# Minibinder variants against ribosomal protein S6

## Target and site

The target is 30S ribosomal protein S6, a component of the small ribosomal subunit, from a fungus of uncertain classification (Fungi incertae sedis). The site covers one face of its β-sheet, together with a neighboring helix and a loop near the C-terminus.

Target sequence: MPFYELVCIARSHLVESNLKDLIRTSATQVLHRGGVVRGFDNWGDKQLPHRVKRHQQYHTNGHYWMMHFDANPLIVQDLSKKLLVDSRVLRHTFVKLGDKLDTVVARPDKSL

Starting minibinder, 65 residues: QNPGGEKITSPEEKAMAEEVYRKFQKARMENRTLELSPEEAEIYRRYPMKIFMGSEEVVKKFLSQ

Predicted complex (target, then binder):
């Protein structure tokens, strides 16, 4: 089951409970379909390298969060479609990091 | 060591990090899944390049130190 990272940029004006709902709903779609969620990183509000226009508004900042998970490609495809239409999401990218069970997803300073 | 981000110490790693950064930007712009080789994935995990969103300016500054 391939290993992925979701990199997601949410609107910077989201109420914290709404942001948590976005994260929870995304993880639930992986878990309910036989995937494994390994963890999350929440990087907070960051200035975007390029302004993002969404619904005729420019965004100069976004809330970055990441999810590390194992899933079949159909789960990723379906989650990507949902994130594309979610008004809370400015941008997202999936990164395929491996094709095997990965016990090496460890802390950067201690892995291997 | 590199508490704000990892320094890349070899010329080969610097070149690979720059290429991964460009791939990340392209995948984001094209809304595609970024696929990395095992070696590229290791660089991606160790180097916090994604938080700078593929800003070429930031990458150049980091690699020039």
């Amino acid at each position: 089951m391939p290993f992925y990272e979701l990199v997601c940029i949410a609107r910077s004006h989201l109420v914290e409970s709404n942001l948590k709902d976005l994260i929870r709903t995304s993880a639930t779609q992986v878990l309910h379909r036989g995937g494994v969620v390994r963890g999350f990183d929440n990087w907070g509000d960051k200035q975007l390298p390029h302004r993002v226009k969404r619904h005729q508004q420019y965004h100069t900042n976004g809330h970055y969060w990441m999810m590390h998970f194992d899933a079949n490609p159909l789960i990723v495809q379906d989650l990507s479609k949902k994130l594309l239409v979610d008004s809370r999401v400015l941008r997202h990218t999936f990164v395929k990091l491996g094709d095997k069970l990965d016990t090496v997803v460890a802390r950067p300073d201690k892995s291997l | 060591q590199n508490p704000g981000g990892e320094k890349i110490t070899s010329p080969e790693e610097k070149a690979m990090a720059e290429e991964v950064y460009r791939k990340f930007q392209k995948a984001r712009m094209e809304n595609r899944t970024l696929e990395l080789s095992p070696e590229e994935a290791e660089i991606y995990r160790r180097y916090p390049m994604k938080i700078f969103m593929g800003s070429e300016e930031v990458v150049k500054k980091f690699l020039s130190q």

All structures and outcomes here are computational predictions, and none has been tested experimentally. Each variant carries one mutation and is compared with the working design, meaning the best design up to that point. The starting design has no reliably placed position on the target.

## Glu42→Phe

In essence, Glu42→Phe reduces predicted binding. It replaces an acidic side chain in the binder's second helix with an aromatic ring. Neither design docks in a trustworthy way, so contacts cannot explain the loss.

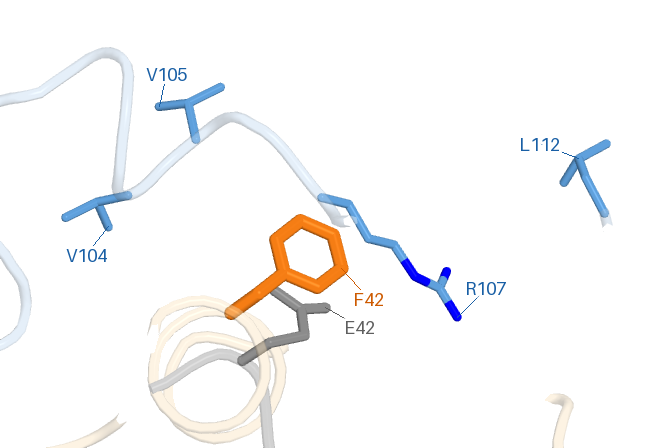
Glu42→Phe, with the old side chain in gray, the new one in orange, and target residues Val104, Val105, Arg107 and Leu112 in blue. Throughout, dashed lines are the polar contacts of just the one model drawn; the discussion ignores those that don't recur across predictions.

## Tyr44→Met

The modelled interaction between the target and the Tyr44→Met variant suffers. This second-helix position gives up its ring and hydroxyl for a flexible chain. Placement is uncertain before and after, leaving the cause open, and the starting design is retained.

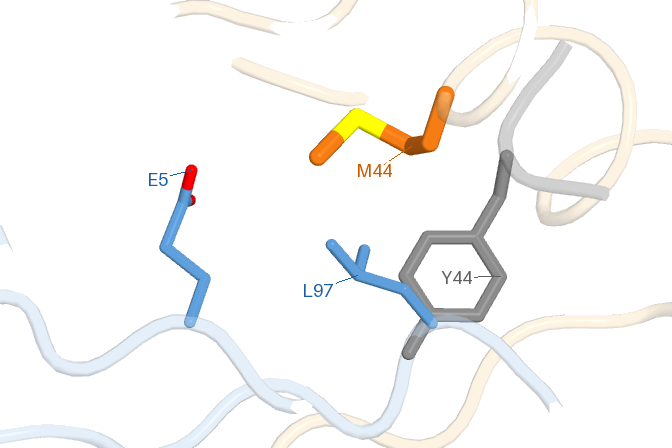
Tyr44→Met with target Glu5 and Leu97, the old binder overlaid on the new pose.

## Ala41→Leu

In simulations of the complex, the Ala41→Leu variant binds far more favorably than the working design. The binder now takes a defined position, with Leu41 of its second helix grazing target Val95, Lys96 and Leu97. The longer nonpolar side chain plausibly helps seat the helix on this largely hydrophobic strand, although such light contact only partly explains so large a gain. Leu41 is carried forward.

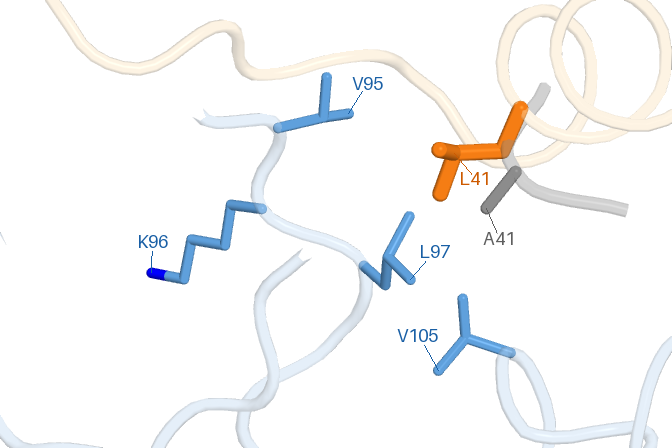
Ala41→Leu with target Val95, Lys96, Leu97 and Val105.

## Phe24→Ile

The expected effect of Phe24→Ile is to weaken binding. Phe24, in the binder's first helix, rests on target Thr93 and Val95, whereas isoleucine keeps no lasting contact. The binder shifts: its Met49 gains target Glu5 and Met66, while its Phe52 leaves target Val7. The shorter, β-branched side chain probably cannot reach the sheet as the ring does, and Phe24 stays.

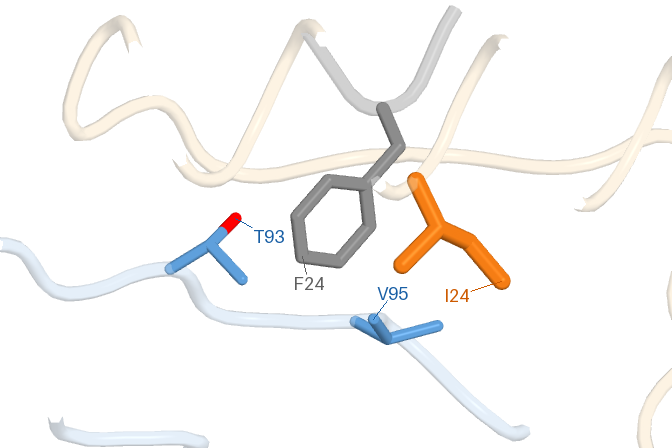
Phe24→Ile with target Thr93 and Val95.

## Met49→Val

The computed interaction with the Met49→Val variant is essentially unaffected. Methionine in the binder's third helix lies against target Trp43, and in a shifted pose valine meets Val7 and Met66 as well. Binder Met53 also takes over from Phe52 on target Val7. The patch appears to accept either nonpolar arrangement, and Met49 is retained.

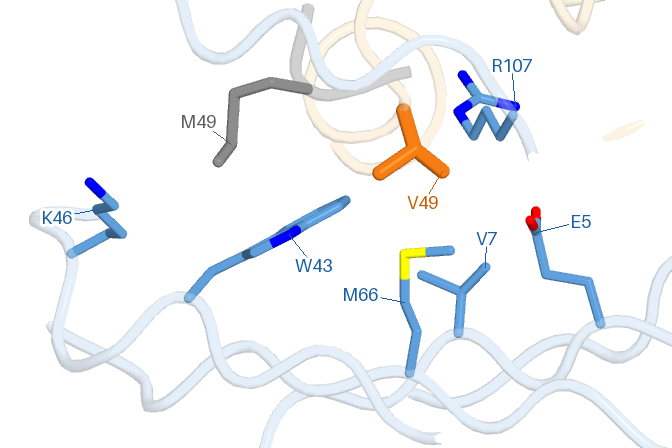
Met49→Val with target residues including Val7, Trp43 and Met66.

## Phe24→His

When the complex is simulated, the Phe24→His variant binds far less favorably than the working design. Phenylalanine covers target Thr93 and Val95, but with histidine the whole binder loses its defined placement. Histidine is smaller and more polar, which suggests that a flat ring is not enough here without hydrophobic bulk.

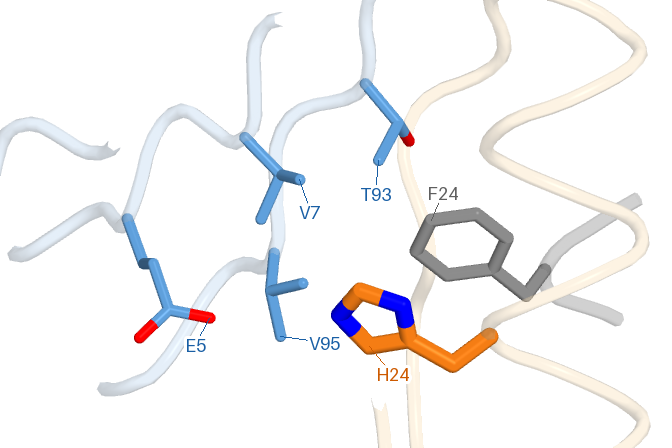
Phe24→His with target Glu5, Val7, Thr93 and Val95.

## Arg28→Leu

What Arg28→Leu does is boost predicted binding. Arg28, in the binder's first helix, lies against target Arg91, bringing two positive charges together. Leucine removes that pairing and nestles among target Ile9, Arg91, His92 and Thr93.

As the pose adjusts, the backbone of binder Met29 hydrogen-bonds to target Arg91. Binder Asn31 meets the same arginine and trades its hydrogen bond to target Ser80 for one to the His92 backbone. Binder Thr33 and Glu35 leave target Tyr4 and Lys96, respectively. Relief of repulsion and broader packing likely outweigh these losses, and Leu28 joins the working design.

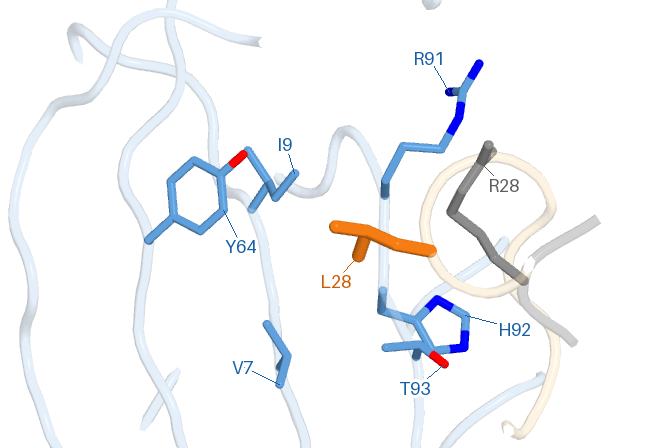
Arg28→Leu with target residues including Ile9, Arg91, His92 and Thr93.

## Arg45→Phe

The predicted interaction with the Arg45→Phe variant is about the same. Arginine in the binder's second helix only brushes target Val104, while phenylalanine lies on Leu97 and Val105. The ring suits these nonpolar neighbors, yet the added contact brings no clear benefit, so Arg45 remains.

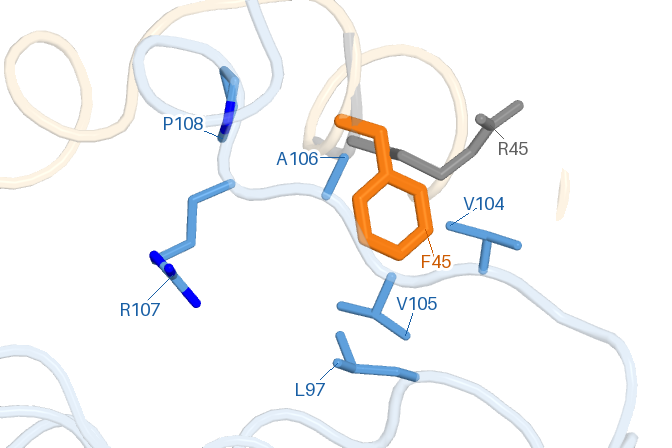
Arg45→Phe with target residues including Leu97, Val104 and Val105.

## Arg32→Gly

In the modelled complex, the Arg32→Gly variant binds about as favorably as the working design. This binder loop residue hydrogen-bonds to target Thr93 through its backbone. Glycine preserves that bond and adds a main-chain bond with target Phe94. Its greater flexibility may offset the addition, and the mutation is not adopted.

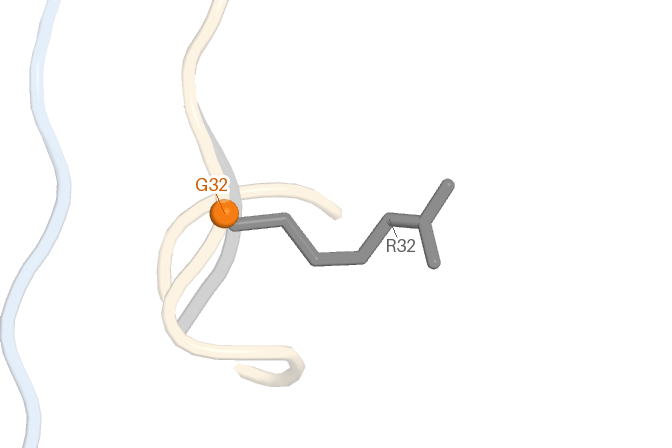
Arg32→Gly, with no target residue near enough to be drawn.

## Arg32→Lys

Arg32→Lys basically leaves predicted binding as it was. The loop keeps both its positive charge and its backbone bond to target Thr93. A new contact between binder Met49 and target Lys110 makes no evident difference.

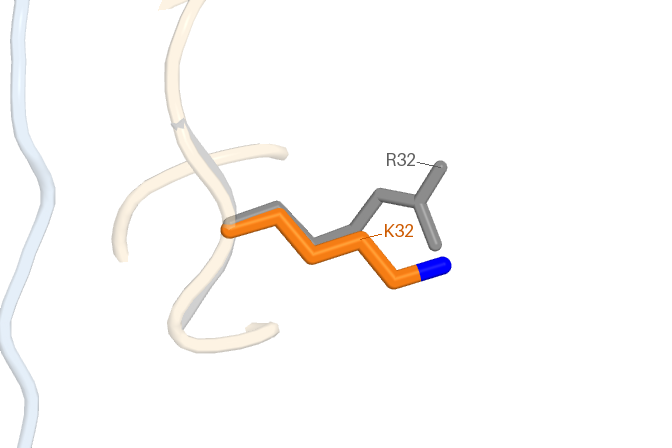
Arg32→Lys, with no target residue in drawing range.

## Leu36→Ile

The interaction between the target and the Leu36→Ile variant is expected to be largely unaffected. Leucine in this binder loop only skims target Val95, and isoleucine has no persistent partner. There seems to be little to lose at this peripheral position, and Leu36 stays.

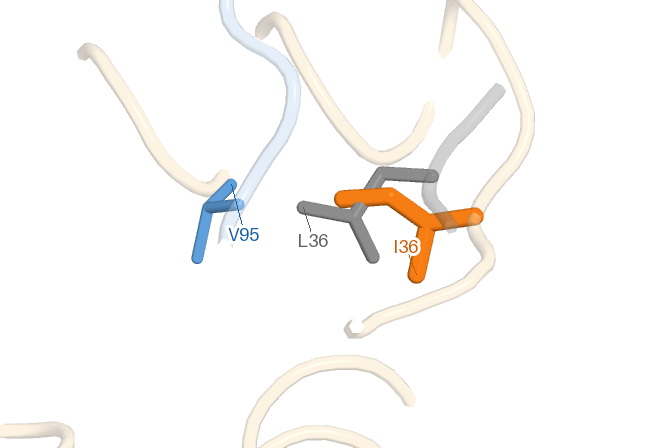
Leu36→Ile with target Val95.

## Arg32→Tyr

Simulations have the Arg32→Tyr variant binding about as well as the working design. The backbone bond to target Thr93 again survives. Arginine, glycine, lysine and tyrosine all perform alike, suggesting that binder position 32 contributes mainly through its main chain. Arg32 is kept.

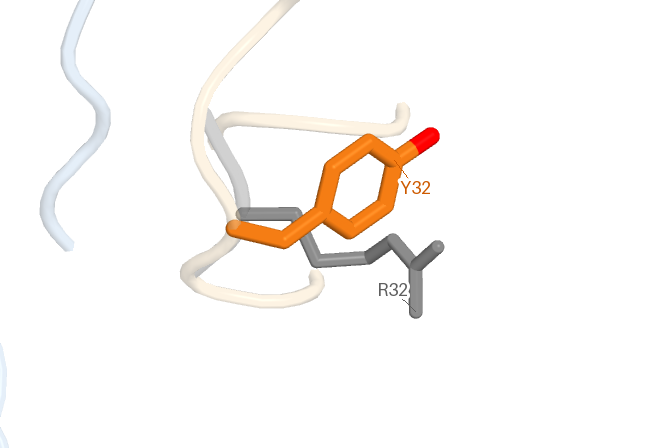
Arg32→Tyr, with no target residue close enough to show.

## Leu28→Met

The net effect of Leu28→Met is to leave computed binding about where it was. Methionine keeps leucine's contacts with target Ile9, Arg91, His92 and Thr93 and extends to Val7. Both uncharged, nonaromatic side chains appear to fit, but the extra reach offers no advantage and Leu28 remains.

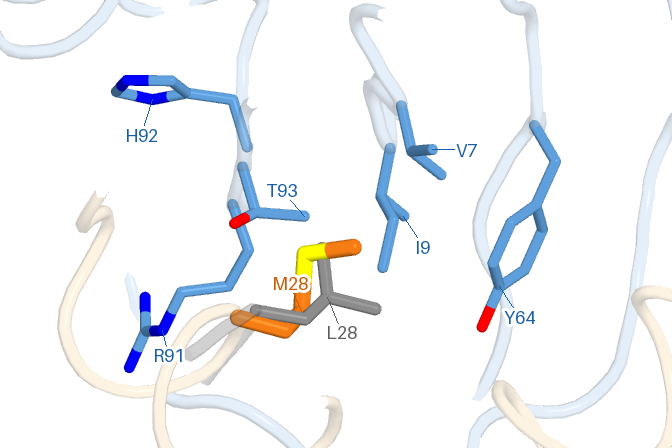
Leu28→Met with target Val7, Ile9, Tyr64, Arg91, His92 and Thr93.

## Phe52→Leu

The modelled interaction with the Phe52→Leu variant benefits. In the current working design, this third-helix residue has no sustained contact with the target, and leucine makes none either. The contacts therefore do not explain the gain, though an effect on the binder's own packing is possible. Leu52 is carried forward.

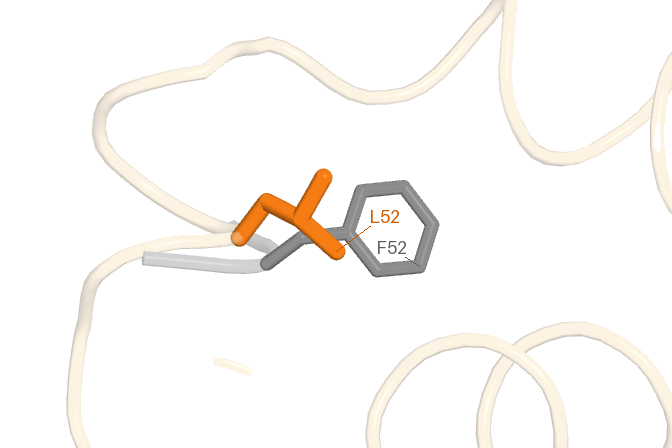
Phe52→Leu, with no target residue near enough to be drawn.

## Phe24→Ile alongside Leu28 and Leu52

Simulated in this newer background, the Phe24→Ile variant binds far less favorably than the working design. Binder Phe24 now rests on target Val7, whereas isoleucine merely grazes Thr93. Binder Met29 loses target Val52, and binder Leu34 and Tyr44 both lose target Val95.

New contacts do not compensate: binder Gln25 hydrogen-bonds to target Tyr64, and binder Leu28 and Leu36 reach target Val7 and Val95, respectively. Isoleucine falls short in both backgrounds, so the phenyl ring probably supports the surrounding interface as well as making its own contact.

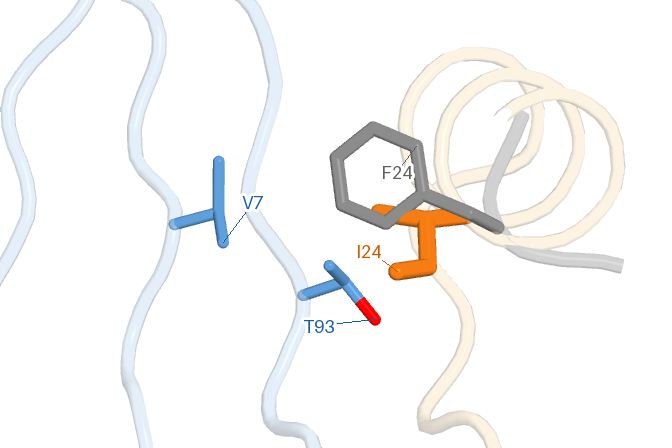
Phe24→Ile with target Val7 and Thr93.

## Tyr47→Met

Put simply, Tyr47→Met strengthens predicted binding. Tyrosine in the loop before the binder's third helix has no stable target contact, but with methionine the backbone hydrogen-bonds to target Arg107. Binder Tyr44 also gains a hydrogen bond to that arginine, and binder Met49 reaches target Val7. None of these contacts uses the new side chain, so it may act by letting the loop settle against the target. Met47 enters the working design.

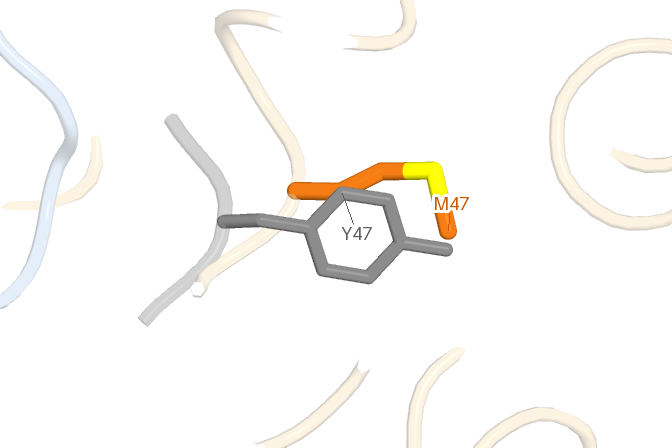
Tyr47→Met, with no target residue in drawing range.

## Leu28→Tyr

The computed interaction between the target and the Leu28→Tyr variant suffers. Tyrosine keeps target Ile9, Arg91 and Thr93 but loses His92, and the binder moves. Its Phe24 gains target Thr93, while its Tyr44 and Met47 lose hydrogen bonds to target Arg107, and Tyr44 no longer lies against that residue. The bulky ring seems to displace the binder enough to disturb another part of the interface. Leu28 is retained.

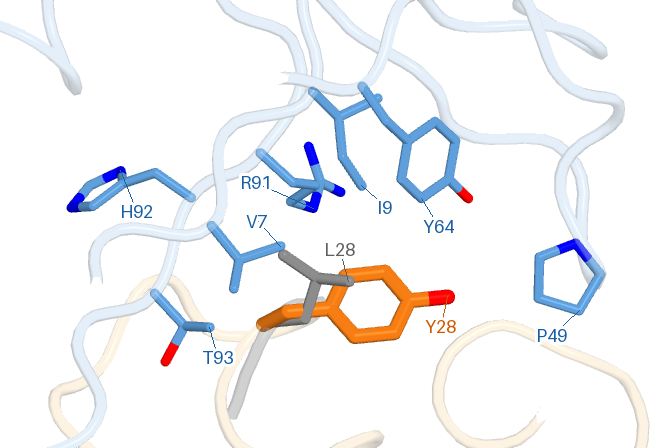
Leu28→Tyr with target residues including Ile9, Arg91, His92 and Thr93.

## The final design

The best design combines Ala41→Leu, Arg28→Leu, Phe52→Leu and Tyr47→Met. It is predicted to bind far more favorably than the starting design, and its interface is modelled with confidence.

Final sequence: QNPGGEKITSPEEKAMAEEVYRKFQKALMENRTLELSPEELEIYRRMPMKILMGSEEVVKKFLSQ

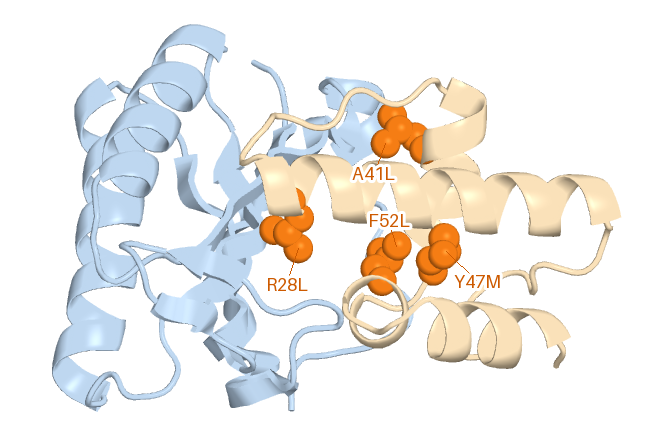
The whole final complex, with the target in pale blue, the binder in pale orange, and side chains that differ from the start as orange spheres.

## What the target wants from a binder

The predictions favor hydrophobic coverage of the target's sheet. In the binder's first helix, this means phenylalanine at position 24, over target Val7, and leucine or methionine at 28, against target Ile9 and Arg91 to Thr93. In the second helix, Leu41 meets target Leu97, and Tyr44 lies on target Val95 and Leu97 while hydrogen-bonding to Glu5 and Arg107. In the third, Met49 and Met53 cover the patch around target Trp43, with valine tolerated at 49 in an earlier background.

Hydrogen bonds, many from the main chain, border this nonpolar core. Binder Met29, Asn31, Arg32 and Leu34 bond along the target strand from Arg91 to Phe94, and the backbone of binder Met47 engages target Arg107. Methionine at binder position 47 and leucine at 52 are favored over the original aromatic residues, probably for indirect reasons. The substitutions tried at binder positions 32, 36 and 45 matter little, even when they add contacts.

The predictions argue against isoleucine or histidine at binder position 24, alanine at 41 and, on evidence from an uncertain pose, methionine at 44. At position 28, they disfavor both a bulky tyrosine ring and an arginine that places its positive charge beside target Arg91.